# Changing a minibinder against a helix-turn-helix protein

The target is a helix-turn-helix domain-containing protein from Paenibacillaceae.

Target sequence: MQTLGERIKSLREQNNLTQKDLAAKAEMSVAQLSRYETNDRKPDPESLRKIVDALDTNADYLLGRTQDPSPSGEKGSNMSFFGGPEAYTADEIAMMEAALKAYREQKKKLLGGDEPK

Starting binder sequence: SEAELIRQLERLVVKAIYMFFALLDMGRRSRSRRQRRRLSRLIREQTVETYDAWDELRRRRAAA

Backbone model:
């Protein structure tokens, strides 16, 4: 299975970008990008977003869940994770907050519960 | 099984990353100062949660 760094490098080369080109597009230093591509350092979620946007791809591909690097695996405009409008309402933000709580409960059950035998 | 645990963890990590992307987008598009402050706190919290899950995924993949 390809690593995150190998997938970043592969897409960068497919787009005919040097490390310098991608680093500039993603608003990071070449040294920082190089460490991500060699897996010396894991990008934080903000850095990952910048890479995803610069390469016009998706997080599922970069994390190895799919072999399709297309920017949207769903037929959404990819406006936002919840398909929100240009300006989010208070109700939409509350729905996101509830989803974050549900995520934390799922993570707790998965990682904090009994191990499978 | 360990393989199933890894698959479920992979789904959680991707979910966490997409939720983080949505939070950033909400912050960029929010016109309310109060909502932007609320979103900033959620972003900081979700950053920690995402790294925690991602580190666990890496450890389990390396052990498998």
């Amino acid at each position: 299975m390809q690593t995150l760094g190998e997938r970043i490098k592969s897409l960068r080369e497919q787009n005919n970008l040097t490390q310098k080109d991608l680093a500039a597009k993603a608003e990071m230093s070449v040294a920082q990008l190089s460490r991500y591509e060699t897996n010396d350092r894991k990008p934080d979620p903000e850095s990952l977003r910048k890479i995803v946007d610069a390469l016009d791809t998706n997080a599922d591909y970069l994390l190895g869940r799919t072999q399709d690097p297309s920017p949207s695996g769903e037929k959404g405009s990819n406006m936002s994770f919840f398909g929100g409008p240009e300006a989010y309402t208070a109700d939409e933000i509350a729905m996101m907050e509830a989803a974050l709580k549900a995520y934390r409960e799922q993570k707790k059950k998965l990682l904090g519960g009994d191990e499978p035998k | 099984s360990e393989a199933e645990l890894i698959r479920q963890l992979e789904r959680l990590v991707v979910k966490a990353i997409y939720m983080f992307f949505a939070l950033l987008d909400m912050g960029r598009r929010s016109r309310s100062r109060r909502q932007r402050r609320r979103l900033s706190r959620l972003i900081r919290e979700q950053t920690v949660e995402t790294y925690d899950a991602w580190d666990e995924l890496r450890r389990r993949r390396a052990a498998a």

All structures and outcomes here are computed predictions, and none has been checked by experiment.

## 1. Glu49Leu and Arg60Asn

Changing Glu49 to leucine and Arg60 to asparagine has a negative predicted effect. From the binder's second helix, Glu49 forms a salt bridge with target Lys107, and Arg60 with target Glu115. Neutral replacements cannot keep these pairings, which may be why the variant has no reliably modelled position on the target.

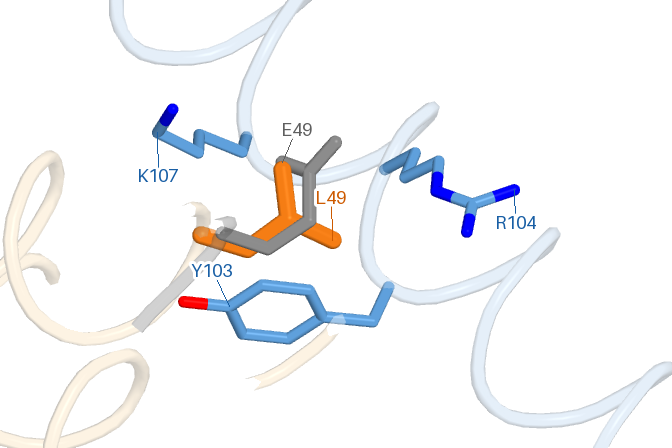
Glu49Leu, with the old side chain in gray, the new one in orange, and target Tyr103, Arg104 and Lys107 in blue. The close-ups each come from a single predicted structure, whose polar contacts are dashed; some don't hold up in repeat predictions, and the text doesn't count them.

## 2. Met26Phe

For Met26Phe, in the first helix, the predicted effect is negative. The methionine rests against target Tyr88 and Met96. A rigid ring may fit there less well than a flexible chain, though the variant's placement is too uncertain to tell.

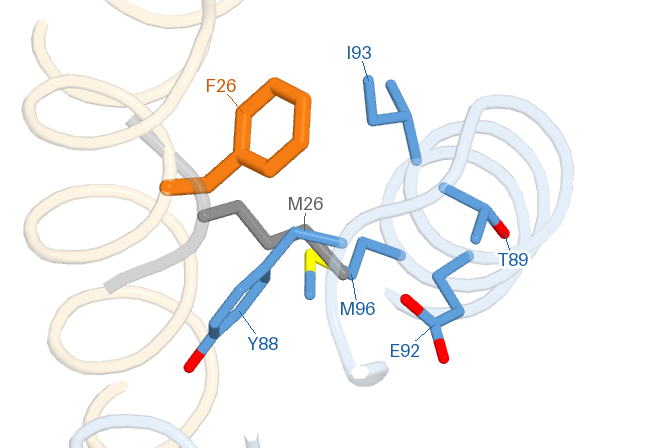
Met26Phe beside target Tyr88, Ile93 and Met96.

## 3. Phe21Gln

Phe21Gln comes out negative in the prediction. The first-helix ring lies against target Leu48 and Arg49. Polar glutamine would probably cover that helical patch poorly, and no dependable complex emerges.

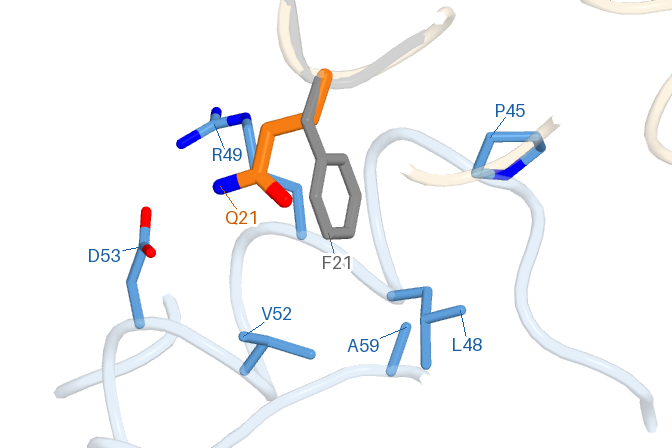
Phe21Gln, overlaid on the earlier design's pose, near target Leu48, Arg49 and Val52.

## 4. Leu5Asp and Glu49Ala

Together, Leu5Asp and Glu49Ala have a negative predicted effect. Binder Leu5 touches target Leu110, a poor partner for charged aspartate, and alanine cannot keep the salt bridge to target Lys107. Either change could account for the variant's uncertain placement.

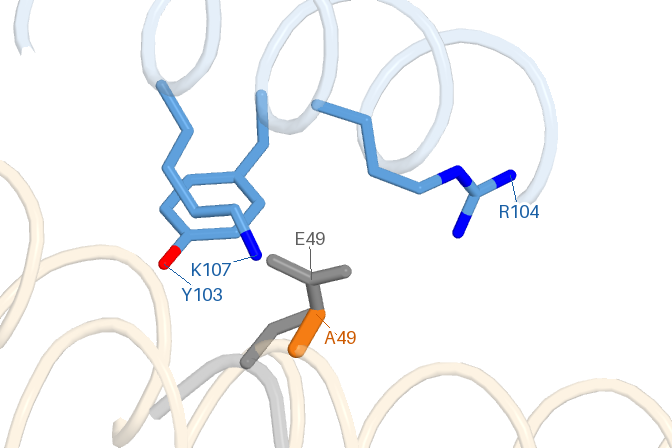
Glu49Ala with target Tyr103, Arg104 and Lys107.

## 5. Leu23Met

The predicted effect of Leu23Met is negative. This first-helix leucine meets target Met96 and Leu100. Methionine is also hydrophobic, so leucine's branched shape may matter, but there is no trustworthy model of the new contacts.

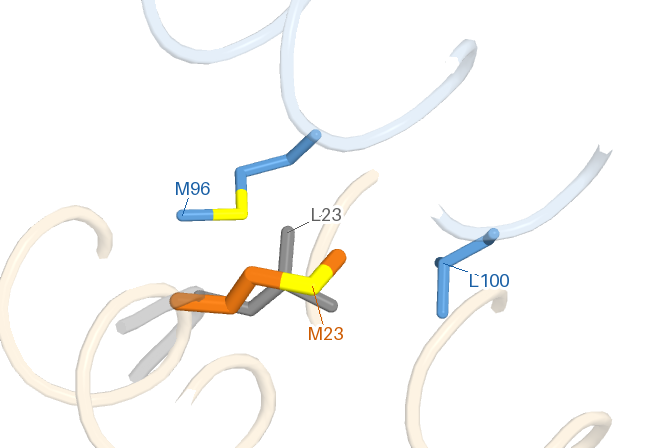
Leu23Met beside target Met96 and Leu100.

## 6. Tyr18Arg, Met19His and Asp52Glu

Combining Tyr18Arg, Met19His and Asp52Glu gives a negative predicted effect. Binder Tyr18 hydrogen-bonds to the backbone of target Ala59, Met19 nestles against target Ala99, Leu100 and Tyr103, and Asp52 pairs with target Lys107. The variant cannot be placed reliably, perhaps because more polar groups replace two packing residues.

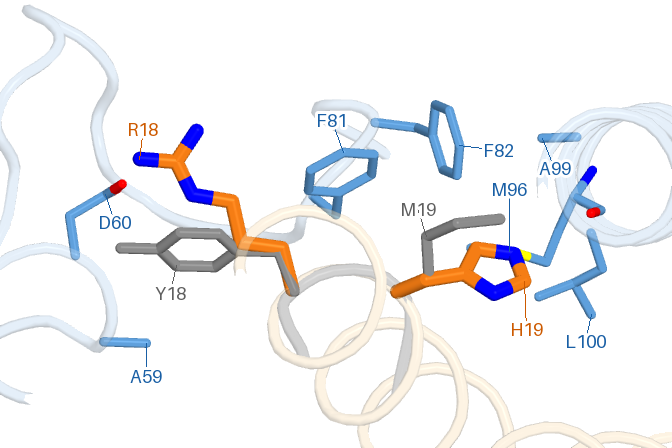
Met19His and Tyr18Arg, superimposed on the earlier pose, with target Ala59, Phe81, Ala99 and Leu100.

## 7. Met19Arg, Phe21Leu and Arg29Pro

With Met19Arg, Phe21Leu and Arg29Pro, the predicted effect is negative, and the binder's position is left unclear. All three are suspects. Arg19 brings charge to a hydrophobic patch, Leu21 offers less surface to target Leu48 and Arg49, and proline may distort the end of the first helix, where Arg29 touches target Tyr88.

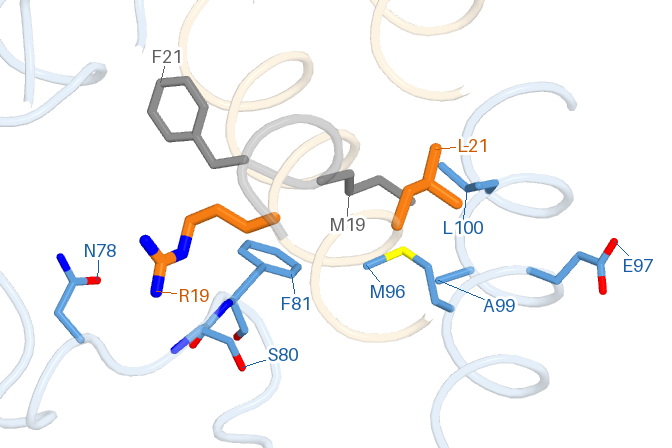
Met19Arg and Phe21Leu, laid onto the earlier pose, near target Phe81, Met96, Ala99 and Leu100.

## 8. Gln35Phe, Trp54Tyr and Arg61Phe

The second-helix changes Gln35Phe, Trp54Tyr and Arg61Phe are negative in their predicted effect. Gln35 touches target Ile93, Trp54 spans target Leu4, Lys42, Leu48 and Leu63, and Arg61 hydrogen-bonds to the Leu63 backbone. Tyrosine is smaller than tryptophan and a phenyl ring cannot donate that bond, but without a reliable complex the cause stays open.

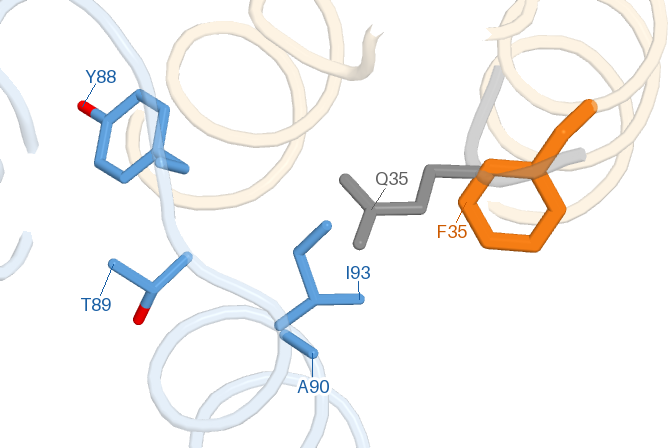
Gln35Phe, overlaid on the earlier pose, with target Tyr88, Ala90 and Ile93.

## 9. Phe20Leu

Phe20Leu has a positive predicted effect. At this first-helix position, both side chains touch target Pro45, so the smaller leucine may simply fit more comfortably. Elsewhere, binder Glu10 gains a salt bridge with target Arg65, while Arg11 loses its packing there and Trp54 loses contact with target Leu48. This variant becomes the best design so far.

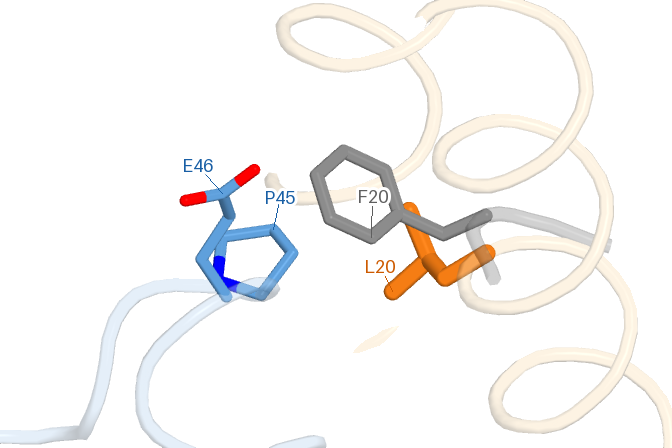
Phe20Leu next to target Pro45 and Glu46.

## 10. Gly27Arg, Glu49Asp and Arg58Asp

Adding Gly27Arg, Glu49Asp and Arg58Asp has a strongly positive predicted effect. The shorter Asp49 keeps the salt bridge to target Lys107 and adds hydrogen bonds with target Tyr103 and Lys107. Arg58 has no steady partner, whereas Asp58 pairs with target Lys42. Arg27 only grazes target Glu46, from a site where glycine makes no lasting contact.

Matching acids to the target's lysines plausibly explains the gain, though no change is tested alone. All three are carried forward.

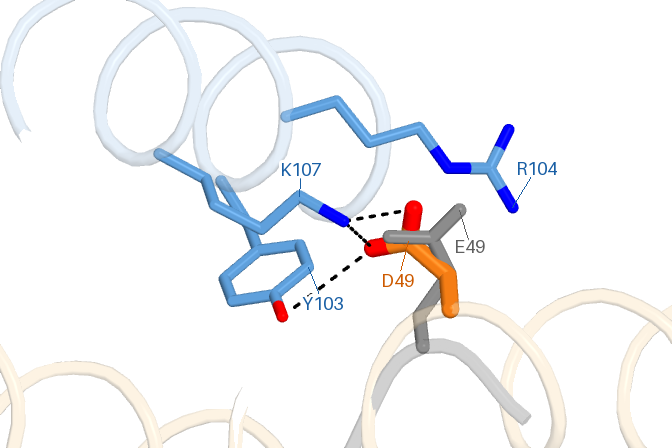
Glu49Asp among target Tyr103, Arg104 and Lys107.

## 11. Gln8Ile

The predicted effect of Gln8Ile is neutral. Either side chain reaches from the first helix to target Leu110, and a few other contacts lapse, including the hydrogen bond from binder Asp49 to target Tyr103. Extra hydrophobicity brings no evident benefit, so Gln8 stays.

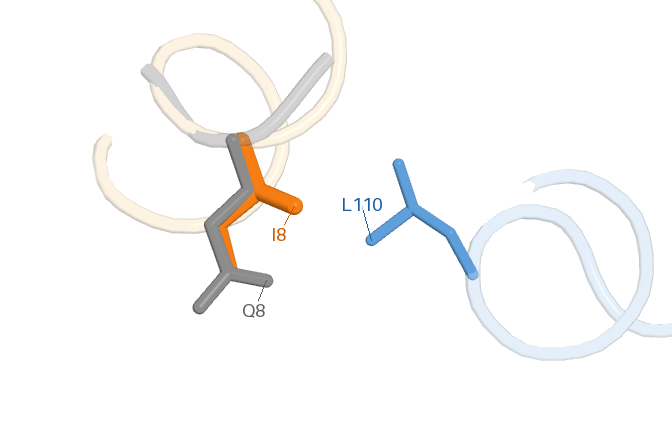
Gln8Ile beside target Leu110.

## 12. Arg11Glu and Arg38Met

Arg11Glu with Arg38Met leaves the prediction essentially unchanged. Glu11 removes a like charge beside target Arg65, while Met38 keeps the contact with target Ile93 but gives up a salt bridge to target Glu97. Benefit and cost may cancel, and neither change is kept.

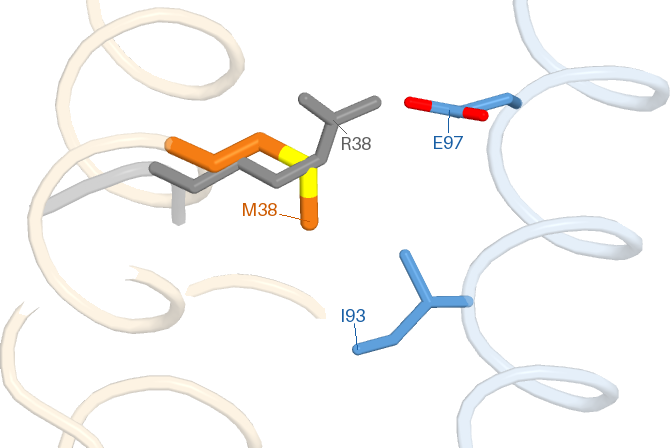
Arg38Met with target Ile93 and Glu97.

## 13. Leu12Ile, Phe21Arg and Asp25Arg

For Leu12Ile, Phe21Arg and Asp25Arg, the predicted effect is strongly negative. Ile12 loses leucine's contact with target Leu110, and Arg21 loses the ring's contacts with target Leu48 and Val52. Arg25 puts a positive charge near target Arg49, which aspartate only brushes. Both new arginines pair with target Asp53, but those salt bridges apparently cannot offset the lost packing and added repulsion.

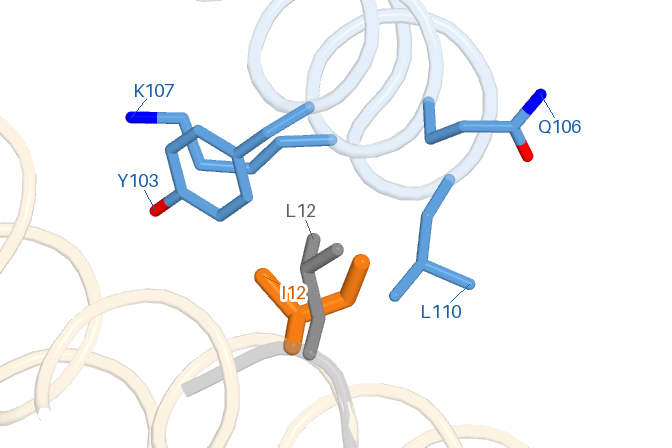
Leu12Ile among target Tyr103, Gln106, Lys107 and Leu110.

## 14. Gln8Met, Ser30Asp and Asp55Leu

Gln8Met, Ser30Asp and Asp55Leu produce a negative predicted effect. Met8 still touches target Leu110, and binder loop position 30 has no steady partner either way. Leu55 forfeits aspartate's salt bridge to target Lys42, the likeliest cost, although salt bridges appear elsewhere with target Glu46, Arg49 and Glu92.

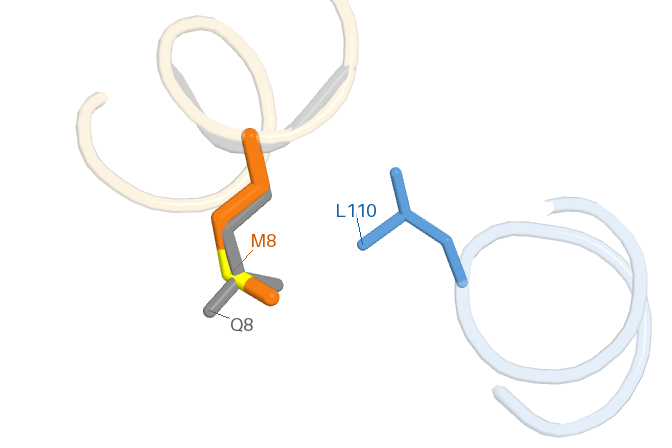
Gln8Met next to target Leu110.

## 15. Leu39Val and Tyr51Leu

The pair Leu39Val and Tyr51Leu has a negative predicted effect. Val39 retains the contact with target Ile93. Binder Tyr51 lies along target Lys42 through Pro45 and hydrogen-bonds to the Pro43 backbone, whereas Leu51 scarcely reaches Pro43. Losing the ring and its hydroxyl is the more visible cost, but valine may contribute.

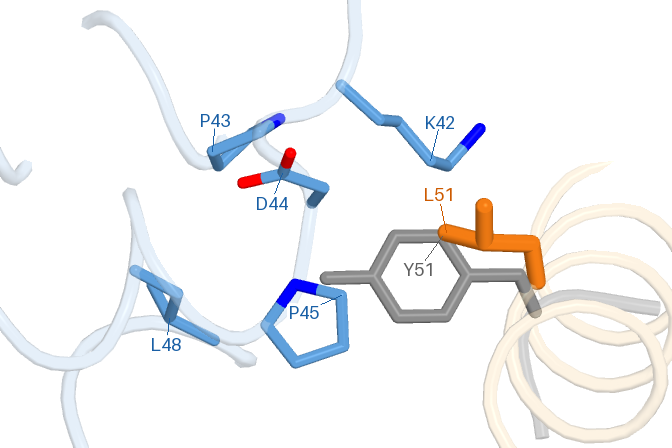
Tyr51Leu alongside target Lys42, Pro43, Asp44 and Pro45.

## 16. Leu39Gln

On its own, Leu39Gln has a strongly negative predicted effect. The second-helix leucine sits against target Ile93, and with glutamine the complex is no longer modelled convincingly. This suggests that even a small hydrophobic contact can be a bad place for a polar amide.

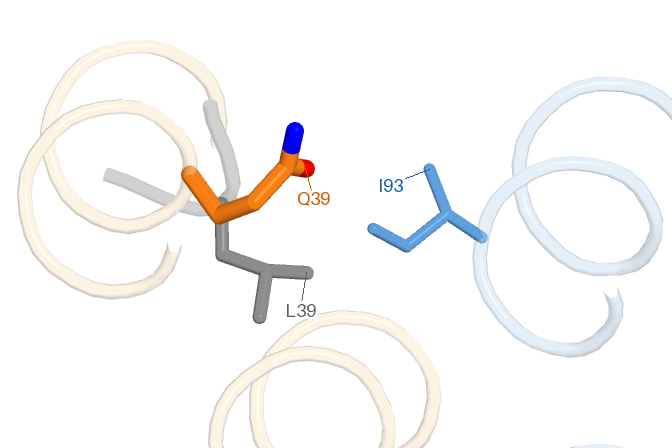
Leu39Gln, superimposed on the earlier pose, near target Ile93.

## 17. Ala16Gly and Leu42Met

The predicted effect of Ala16Gly with Leu42Met is positive. In the best design so far, Leu42 touches only target Glu97, while Met42 also reaches target Ile93, Met96 and Leu100. Gly16 largely gives up alanine's contact with target Tyr103, but binder Leu12 gains a backbone hydrogen bond to that tyrosine and binder Lys15 settles against it.

Methionine's reach and the room left by glycine may both help, and both changes are carried forward.

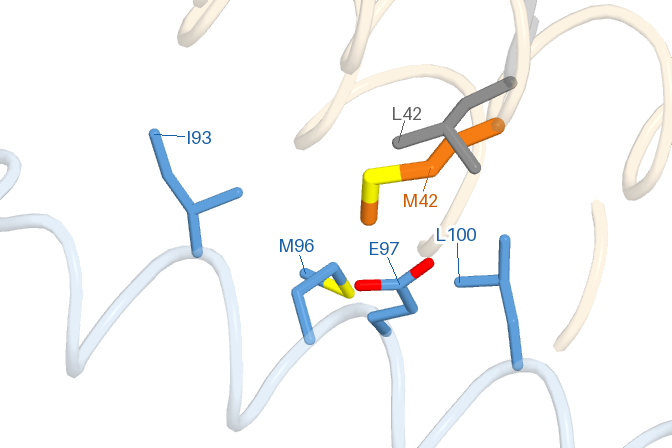
Leu42Met among target Ile93, Met96, Glu97 and Leu100.

## 18. Ser30Thr

Ser30Thr is neutral in the prediction. The serine in the binder's loop has no lasting target contact, and threonine only skims target Tyr88 and Ile93. That seems too little to matter, and serine stays.

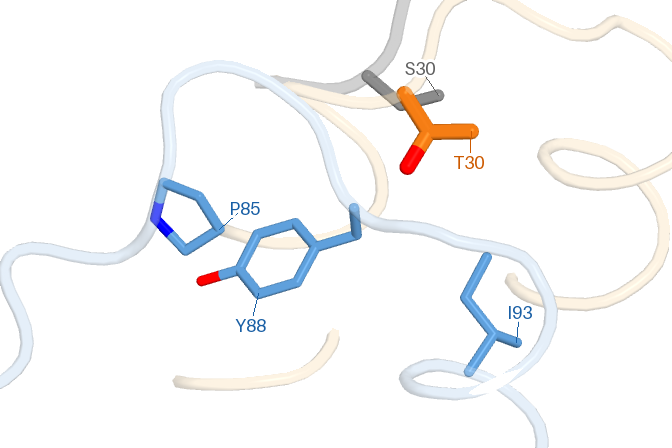
Ser30Thr near target Pro85, Tyr88 and Ile93.

## 19. Leu9Val, Gln46Arg and Glu56Met

Taken together, Leu9Val, Gln46Arg and Glu56Met have a negative predicted effect. Leu9 contacts target Leu110 and Leu111, but the shorter valine only grazes Leu110. Arg46 gains a hydrogen bond to the backbone of target Leu100, yet loses glutamine's contact with target Tyr103 and brings a like charge near target Arg104. Met56, like glutamate, touches Leu111. Lost packing and repulsion are both plausible causes.

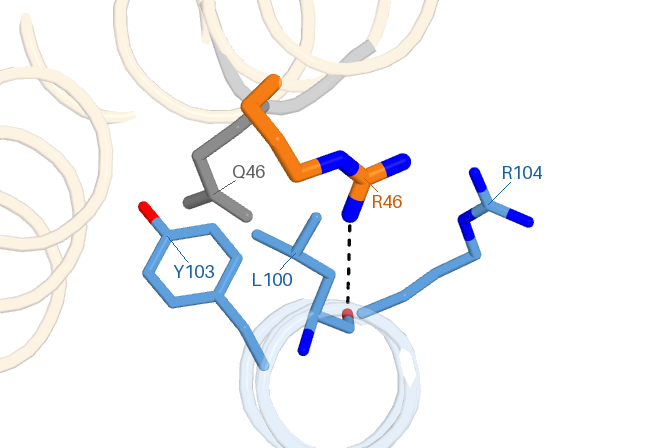
Gln46Arg with target Leu100, Tyr103 and Arg104.

## What this target wants from a binder

The best design overall is variant 17, which carries Ala16Gly, Phe20Leu, Gly27Arg, Leu42Met, Glu49Asp and Arg58Asp. Relative to the start, their predicted effect is strongly positive, and the interface is modelled with confidence.

Final binder sequence: SEAELIRQLERLVVKGIYMLFALLDMRRRSRSRRQRRRLSRMIREQTVDTYDAWDELDRRRAAA

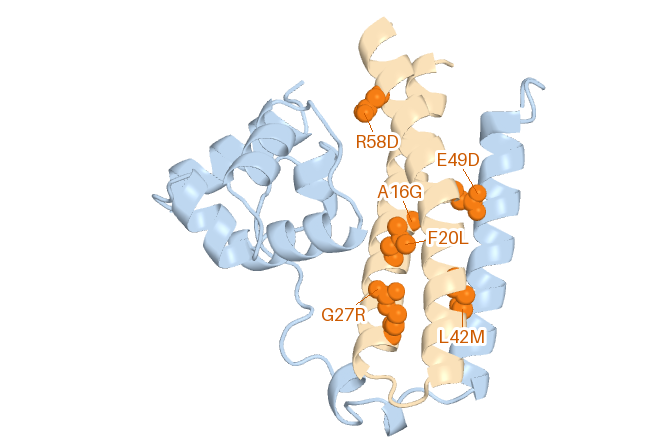
The final complex, with the target in pale blue, the binder in pale orange, and side chains that differ from the start as orange spheres.

The predictions favor hydrophobic side chains of particular shapes. Single changes support binder Leu20 against target Pro45, and Phe21 against target Leu48, Arg49 and Val52. They also support binder Leu23, Met26 and Leu39 along the target helix bearing Ile93, Met96 and Leu100.

Combined changes suggest, less directly, binder Met19 and Met42 on that same helix, Gly16 near target Tyr103, Leu9 and Leu12 toward the helix's far end, and aromatic Tyr51 and Trp54 near target Lys42. They also favor acids facing the target's bases, with Asp49 beside target Arg104 and Lys107, and Asp55 and Asp58 beside target Lys42.

The predictions disfavor polar replacements at binder positions 21 and 39, and even the hydrophobic swaps to methionine at 23 or phenylalanine at 26. Variants that remove the acid at 49 or 55, or add arginine near target Arg49 or Arg104, also fare worse. Overall, the predictions favor complementary charges that leave the hydrophobic packing intact.